User: An exposed phenylalanine on a strand marks this site on the phenylalanine--tRNA ligase beta subunit from Weeksellaceae.

The target sequence is: MQRSNLNWRSSYVLEMPLKFKDIPKFNKIRRDLALLIDKNINYQDLYQTAKKNKSPFIKDINLFDVYEGKNLPEGKKSYAMSFELLNEEKTLEEKEISEVMDSLIKAFQKEYNAELRS

The starting nanobody is: QVQLVESGGGSVQAGGSLRLSCAASGRTFSDYSFAWFRQAPGKERENVAVISRSGGTTYYAESVKGRFTISRDNAKNTVYLQMNSLKPEDTAVYYCAAREYKDYGGRRGGSGQYWGQGTQVTVSS

Modelled complex:
Amino acid sequence: MQRSNLNWRSSYVLEMPLKFKDIPKFNKIRRDLALLIDKNINYQDLYQTAKKNKSPFIKDINLFDVYEGKNLPEGKKSYAMSFELLNEEKTLEEKEISEVMDSLIKAFQKEYNAELRS
Amino acid sequence: QVQLVESGGGSVQAGGSLRLSCAASGRTFSDYSFAWFRQAPGKERENVAVISRSGGTTYYAESVKGRFTISRDNAKNTVYLQMNSLKPEDTAVYYCAAREYKDYGGRRGGSGQYWGQGTQVTVSS
């Protein structure tokens, strides 16, 4: 009775995220892009451009931060997108990660005249 | 680290309202931007709303603009999603997510990103 951990859910929440069933055999790699874009650019279009990327390694695409303020050039806004990458067969190599991120950057630059913040 | 706990989900008839809460515990609530996501069975998870660290900038998905409002209360360390004029299409598990502010500069590795457990919203016709 007392040997059962009544706080098992609490330990689970602290150490294991809610995605327990989705824990991959290899760790996901997360990379962010901070984009400077025209205010009229719709996030859904950026999302679809990223989804059309042929890489099988892009598993998740999220918008996590936004900014529209006087510290940016006139007519611009900033979106921070997060990309989760995974190869279910092996650990991703840095070259593979870089190729995916370069492809995304090139697409955003070409289609939306997006700039990366340095 | 930050822990996020959502609440306020439930069942409501179309046209009704619900307010979701995301209580954040841990250090420095003011250093985080927050987002609400949702996922219906068989569909991709979608960004619903995002609020900047300061609260001065928001984003809404087109499907919810004018009906949903994201807000934050720094005194209570809580983020809200007010959902009005609910439709059956809004039925989903809603997740709160937090992202620590950092200078993201280009192609940086991901910074701290935290997710709540999700709360079910069901809108019946």
């Amino acid at each position: 009775m007392q040997r059962s951990n009544l706080n098992w859910r609490s330990s689970y929440v602290l150490e294991m995220p809610l995605k327990f069933k989705d824990i991959p055999k290899f760790n996901k790699i997360r990379r962010d892009l901070a984009l400077l874009i025209d205010k009229n650019i719709n996030y859904q279009d950026l999302y679809q451009t990223a989804k059309k990327n042929k890489s099988p390694f892009i598993k998740d695409i999220n918008l996590f931060d936004v900014y529209e303020g006087k510290n940016l050039p006139e007519g611009k806004k900033s979106y921070a997108m997060s990309f989760e990458l995974l190869n279910e067969e092996k650990t991703l190599e840095e070259k593979e990660i870089s190729e995916v991120m370069d492809s995304l950057i090139k697409a955003f630059q070409k289609e939306y005249n997006a700039e990366l913040r340095s | 680290q930050v822990q996020l706990v959502e609440s306020g989900g439930g069942s409501v008839q179309a046209g009704g309202s619900l307010r979701l809460s995301c209580a954040a515990s841990g250090r420095t609530f003011s250093d985080y931007s927050f987002a609400w996501f949702r996922q219906a069975p068989g569909k991709e998870r979608e960004n619903v709303a995002v609020i900047s660290r300061s609260g001065g900038t928001t984003y809404y998905a087109e499907s919810v603009k004018g009906r949903f409002t994201i807000s934050r209360d720094n005194a209570k360390n809580t983020v809200y999603l007010q959902m009005n004029s609910l439709k059956p299409e809004d039925t989903a598990v809603y997740y709160c997510a937090a992202r620590e502010y950092k200078d993201y500069g280009g192609r940086r590795g991901g910074s701290g990103q935290y997710w709540g457990q999700g709360t079910q919203v069901t809108v019946s016709s």

How do they meet?

Expert: Every structure and binding outcome here is computed, not measured. Numbering runs sequentially along each chain, without an antibody scheme. Binder Phe37, Ala97, Arg99, Gln113 and Trp115 surround target Phe64. CDR2 lies along target Leu63 to Glu68, while CDR3 reaches target Arg30 and Asp32.

User: Does p.Ser52Arg/p.Thr57Ser/p.Gly106Gln/p.Ser111Asp make this a better or a worse binder?

Expert: A far worse one, by prediction. Binder Ser52 sits at the edge of target Asp65 and Val66, while binder Thr57, Gly106 and Ser111 hydrogen-bond to target Glu68, Arg117 and Arg30, respectively. The variant has no reliable pose. Arginine may be too large at position 52, but no replacement is isolated.

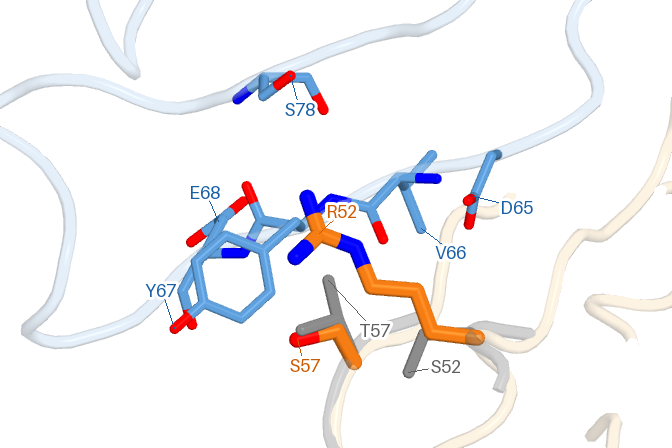
Replacements p.Ser52Arg/p.Thr57Ser are laid onto the earlier pose near target Asp65 to Glu68, with old side chains gray, new ones orange and target residues blue. Throughout, dashed lines are the polar contacts of just the one model drawn; the text counts only contacts that most of the models share.

User: Would you keep p.Val50Ile or drop it?

Expert: Drop it; predicted binding suffers greatly. Binder Val50 rests against target Leu63, Asp65 and Val66, and with isoleucine no convincing complex forms. Both side chains are hydrophobic and branched, so the likely problem is a space too tight for one more carbon.

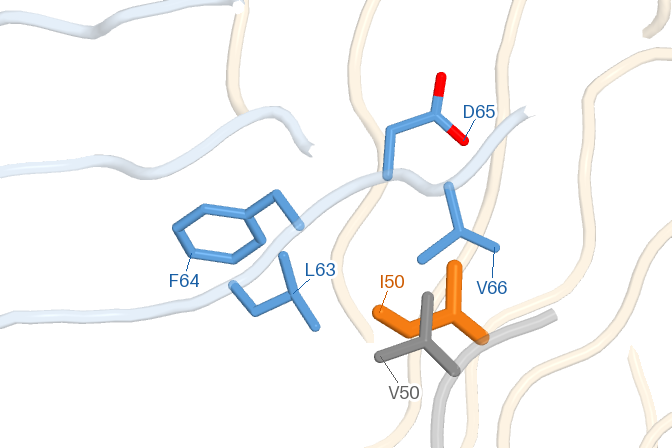
Replacement p.Val50Ile appears beside target Leu63 to Val66.

User: Does p.Val50His/p.Tyr104Met/p.Gly110Gln/p.Gln113Lys make the binder stickier?

Expert: No, it is modelled as much less sticky. In the running best, binder Tyr104 touches target Asp65, and binder Gln113 hydrogen-bonds to target Ser82 and Glu84. The variant cannot be placed with confidence. Crowding at binder position 50 would fit the previous step, though the other replacements may contribute.

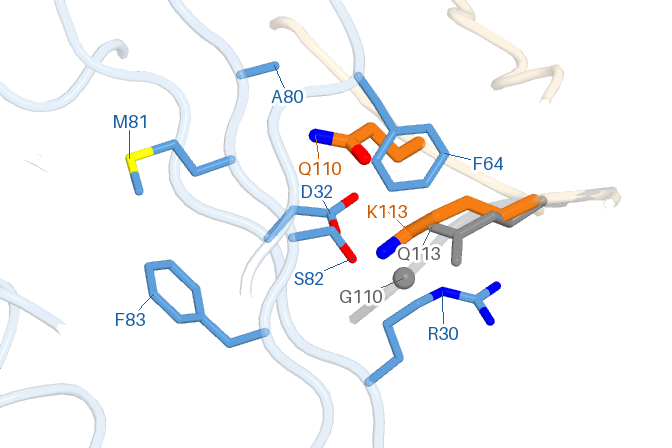
Replacements p.Gly110Gln/p.Gln113Lys are overlaid on the earlier pose near target Arg30, Asp32, Phe64 and Ser82.

User: Would p.Arg99Gly/p.Gly109Gln/p.Gly112Glu count as affinity maturation?

Expert: No, computed affinity stays about flat, so the starting design remains the running best. Binder position 99 gives up a salt bridge to target Asp32 and packing against Phe64, but also stops holding a positive charge beside target Arg30. Binder Gln109 now meets target Arg31, and binder Arg107 meets target Leu33. These gains and losses may cancel.

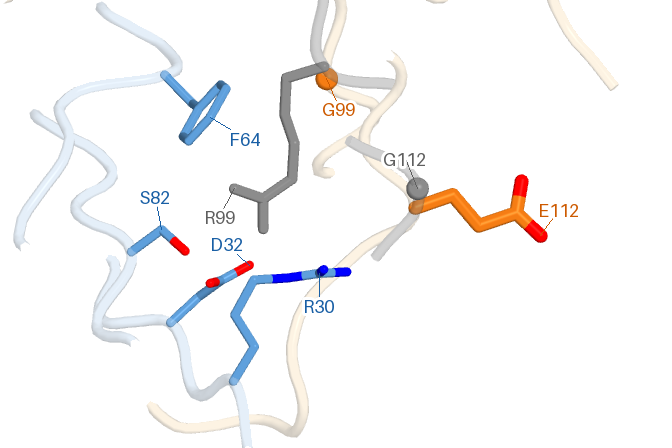
Replacements p.Arg99Gly/p.Gly112Glu are shown with target Arg30, Asp32 and Phe64.

User: Does p.Tyr59Leu/p.Gly105Asn/p.Arg107His outperform the running best?

Expert: No, it is predicted to underperform badly. Binder Tyr59 lies against target Tyr43 and Leu63, whereas the other two positions only graze the target. Losing the aromatic ring is a plausible cause, but the variant has no dependable pose to confirm it.

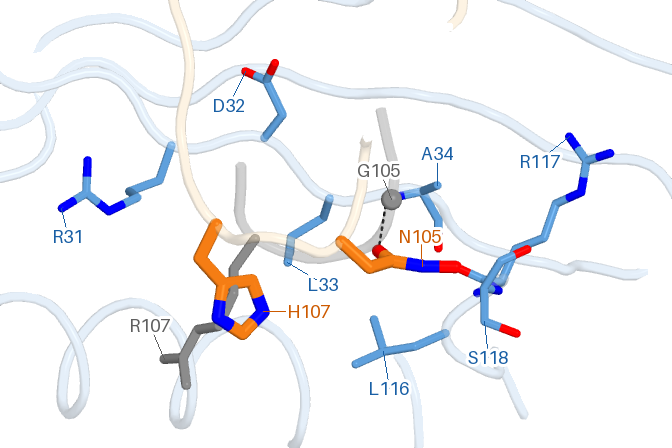
Replacements p.Gly105Asn/p.Arg107His appear near target Arg31 to Ala34 and Arg117.

User: Should I expect p.Arg99Trp to boost binding?

Expert: Yes, a boost is predicted, and this becomes the running best. Binder Trp99 trades the salt bridge with target Asp32 for packing against target Arg30, Asn62 and Phe64. Binder Tyr101 also gains contacts with target Phe64 and Asp65, although binder Phe37 and Ala97 leave that phenylalanine. Like glycine, tryptophan removes the positive charge beside target Arg30, but it also supplies a broad ring, which probably makes the difference.

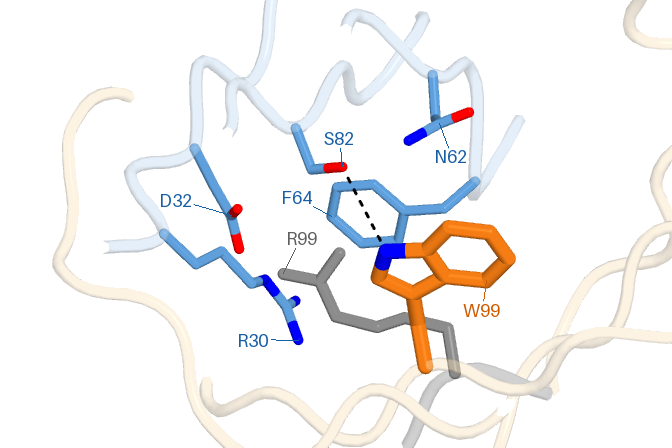
Replacement p.Arg99Trp is shown among target Arg30, Asp32, Asn62 and Phe64.

User: Is the binder better or worse with p.Ser33Thr?

Expert: Neither; predicted binding stays comparable, and the replacement is not carried forward. Threonine retains the hydroxyl group, the hydrogen bond to the target Phe64 backbone and the contact with Asp65. Binder Tyr101 loses its hydrogen bond to target Asp65, at no evident net cost.

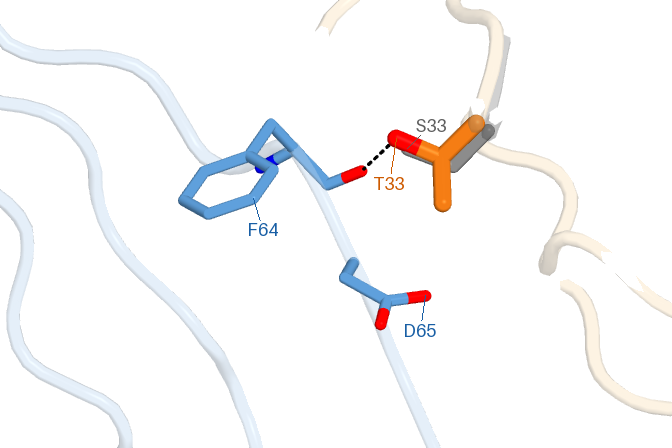
Replacement p.Ser33Thr sits beside target Phe64 and Asp65.

User: Should p.Arg107Gly be kept or dropped?

Expert: Dropped; modelled binding suffers. In the running best, binder Arg107 leans on target Leu33 and Ile105 and forms a salt bridge with Asp102. Glycine loses these, and neighbouring binder Gly106 loses its backbone hydrogen bonds to target Ala34 and Arg117. The long side chain seems to anchor this stretch of CDR3 in this design.

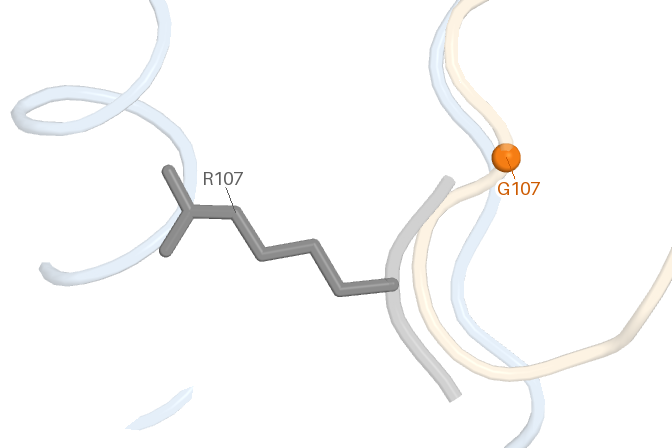
Replacement p.Arg107Gly is shown with the old binder laid onto the new pose and no target residue close enough to draw.

User: Is the nanobody stickier with p.Ser52Tyr?

Expert: No, it is expected to be far less sticky. Binder Ser52 only brushes target Asp65 and Val66, yet tyrosine leaves no trustworthy pose. Together with the earlier arginine variant, this suggests that a position with little contact can still lack room for bulk.

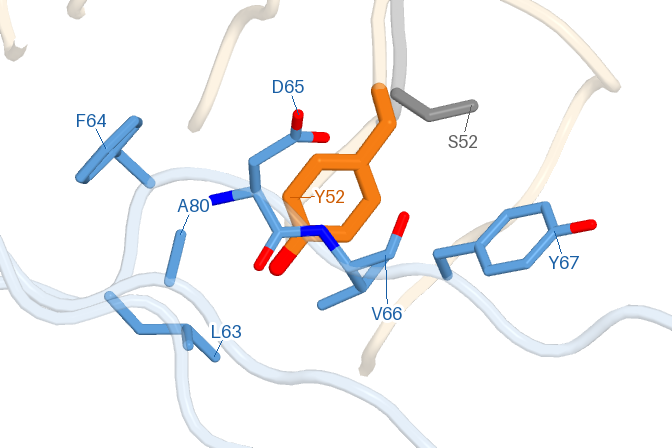
Replacement p.Ser52Tyr is laid onto the earlier pose beside target Leu63 to Tyr67.

User: Would p.Ser33Thr/p.Ser52Asn/p.Thr57Ser/p.Arg108Leu mature affinity?

Expert: Yes, predicted affinity rises, and all four replacements join the running best. Binder Ser57 restores a hydrogen bond to the target Glu68 backbone, absent since the tryptophan step. Binder Leu108 exchanges a backbone bond with target Asp32 for hydrophobic contact with Ala34. Binder Thr33 keeps its contacts, and the modestly sized Asn52 stays peripheral. Binder Gly106 and Arg107 lose contacts, so the gain is only partly explained and belongs to the set.

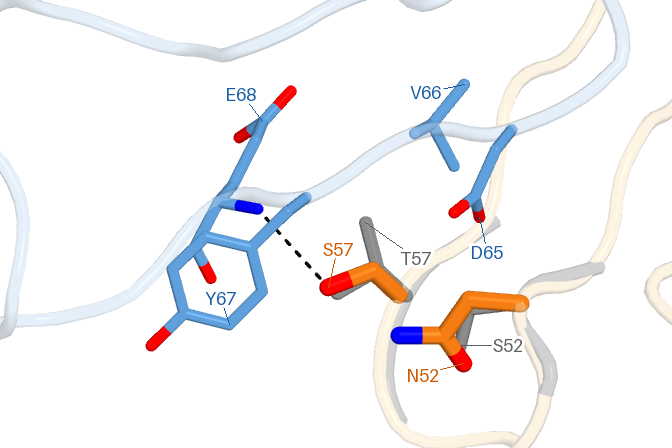
Replacements p.Ser52Asn/p.Thr57Ser appear along target Asp65 to Glu68.

User: Is it fair to say that p.Ser57Met/p.Tyr59Phe/p.Gln113Lys beats the running best?

Expert: No, its computed binding falls far short. Binder Met57 loses the hydrogen bond to target Glu68, and both it and binder Val50 lose packing against target Val66. Binder Phe59 keeps the ring contacts, and Lys113 gains a salt bridge to target Glu84. A loosened CDR2 may outweigh that new charge pair.

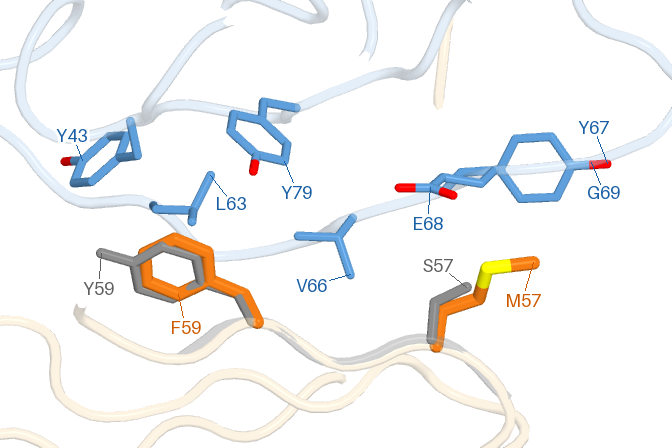
Replacements p.Ser57Met/p.Tyr59Phe appear near target Tyr43, Leu63 and Val66 to Glu68, with the old binder laid onto the new pose.

User: Is a boost likely from p.Thr58Tyr/p.Arg107Thr/p.Gln113Asn?

Expert: No, expect a steep decline. Binder Tyr58 hardly reaches target Val66, much like the threonine before it, and binder Thr107 finds no lasting partner. Binder Asn113 hydrogen-bonds to target Glu84, but the pose shifts, separating binder Val50 from target Phe64 and breaking the bond from binder Tyr101 to target Asp65. That shift may matter more than the local changes.

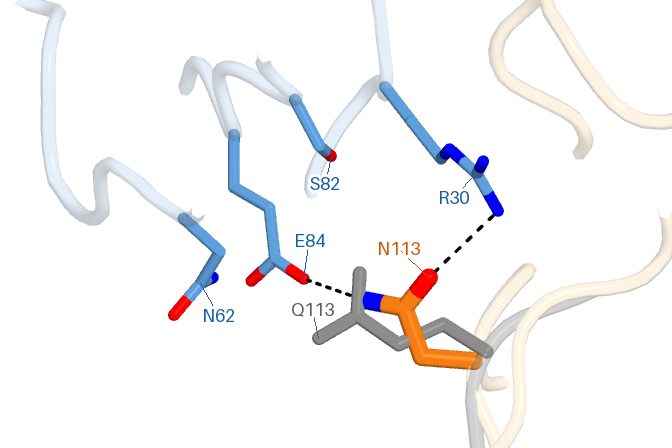
Replacement p.Gln113Asn is shown with target Arg30, Asn62, Ser82 and Glu84.

User: Does p.Thr33Ile/p.Tyr59Ile/p.Gly112Ser give a better or a worse binder?

Expert: A much worse one in the predictions. Isoleucine removes the hydroxyl of binder Thr33, a hydrogen-bond partner of the target Phe64 backbone, and the ring of binder Tyr59, which covers target Tyr43 and Leu63. Serine might also disturb the backbone bond from binder Gly112 to target Arg30. No credible pose emerges, and these causes cannot be separated.

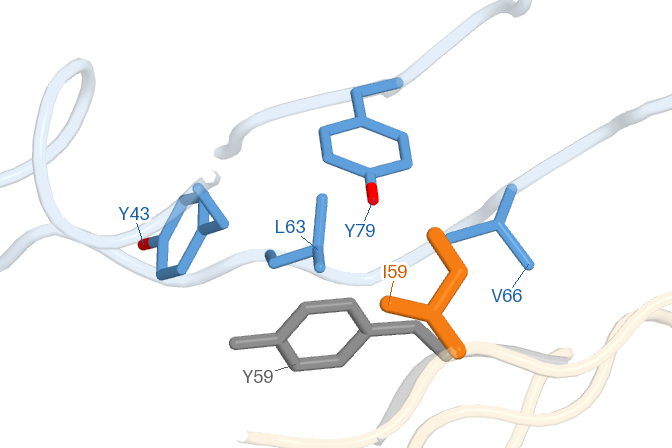
Replacement p.Tyr59Ile is overlaid on the earlier pose near target Tyr43, Leu63 and Val66.

User: Would you keep or drop p.Gly105Asp/p.Gly106His/p.Gly112Lys?

Expert: Keep it; predicted binding improves, making it the running best. Where binder Gly106 only skims the target's tail, His106 settles against the hydrophobic target residues Leu33, Met101 and Ile105. Binder Tyr104 takes over from Tyr101 at target Phe64 and Asp65, and also reaches Ala34. Binder Asp105 and Lys112 make little contact. The histidine packing and rearranged loop probably help, though the step isolates neither.

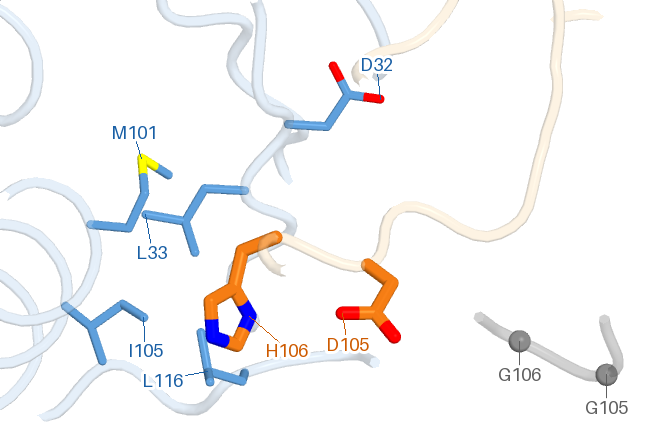
Replacements p.Gly105Asp/p.Gly106His appear near target Asp32, Leu33, Met101 and Ile105, with the old binder laid onto the new pose.

User: Does p.Lys102Phe make it stickier?

Expert: No, less sticky, as modelled. Binder Lys102 scarcely meets target Asp32, while phenylalanine presses against both Asp32 and Phe64. However, binder Tyr104 loses packing with target Asp65, as does binder Asn47 with target Tyr43. Another ring may disturb an already occupied patch.

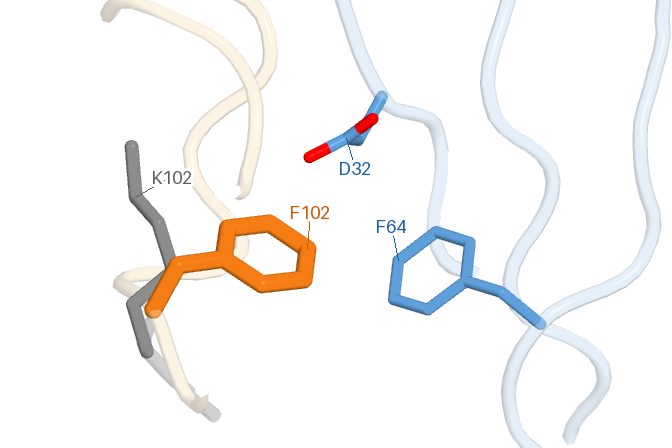
Replacement p.Lys102Phe sits beside target Asp32 and Phe64.

User: Would p.Tyr104His/p.Arg107Gln/p.Gly109Glu/p.Gly110His be affinity-maturing?

Expert: No, it erodes predicted affinity and is not kept. Binder Tyr104 spans target Asp32, Ala34, Phe64, Asp65 and Ala80, whereas histidine holds no stable contact. Binder position 110 loses its backbone bond to target Arg30, and binder His106 slips off target Leu33 and Met101. Binder Tyr101 returns to target Phe64 and Asp65, apparently without making up the loss.

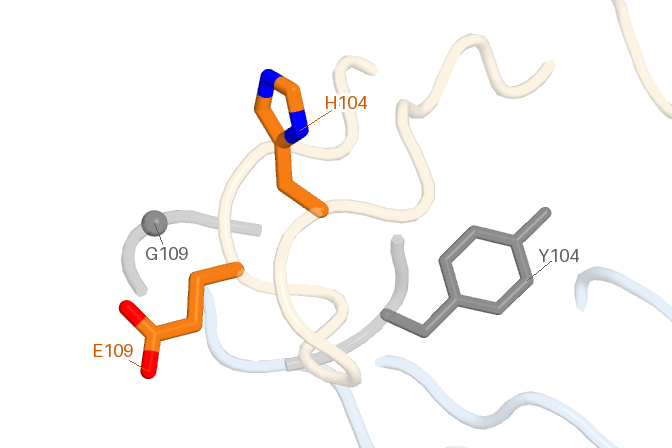
Replacements p.Tyr104His/p.Gly109Glu are shown with the old binder laid onto the new pose and no target residue within drawing range.

User: Which design is best overall?

Expert: The one carrying p.Ser33Thr/p.Ser52Asn/p.Thr57Ser/p.Arg99Trp/p.Gly105Asp/p.Gly106His/p.Arg108Leu/p.Gly112Lys. It is predicted to bind far better than the start, with a confidently modelled interface.

Its sequence is: QVQLVESGGGSVQAGGSLRLSCAASGRTFSDYTFAWFRQAPGKERENVAVINRSGGSTYYAESVKGRFTISRDNAKNTVYLQMNSLKPEDTAVYYCAAWEYKDYDHRLGGSKQYWGQGTQVTVSS

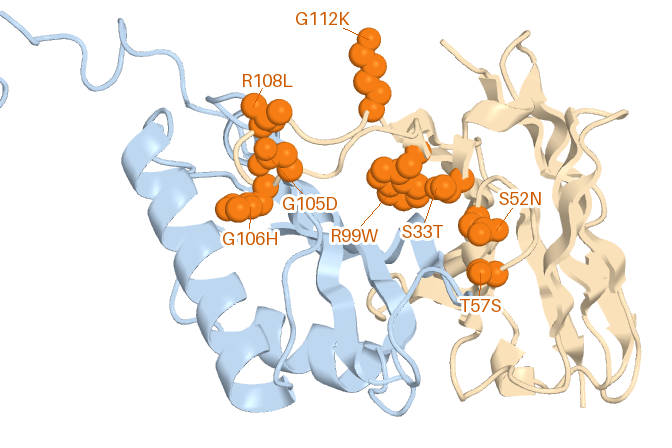
The whole final complex has the target in pale blue, the binder in pale orange and side chains that differ from the start as orange spheres.

User: What does this target want from a binder?

Expert: The predictions favor aromatic packing around target Phe64 from binder Trp99 and Tyr104, with tryptophan the only gain traced to a single replacement. They also favor a CDR3 side chain on the hydrophobic patch around target Leu33 and Ile105, here binder His106.

Along target Leu63 to Glu68, they favor a close fit: valine at binder position 50, a compact residue at 52, and serine or threonine at 33 and 57 to bond with the target backbone. Binder Tyr59 and Gln113 look worth retaining, though they change only in combinations. Binder Glu44 and Arg45, never varied, pair with target Lys51 and Asp60.

They disfavor enlarging binder positions 50 or 52 much beyond that fit, where even isoleucine at 50 is too much, as well as adding a ring at 102 or stripping a CDR3 anchor without supplying another contact.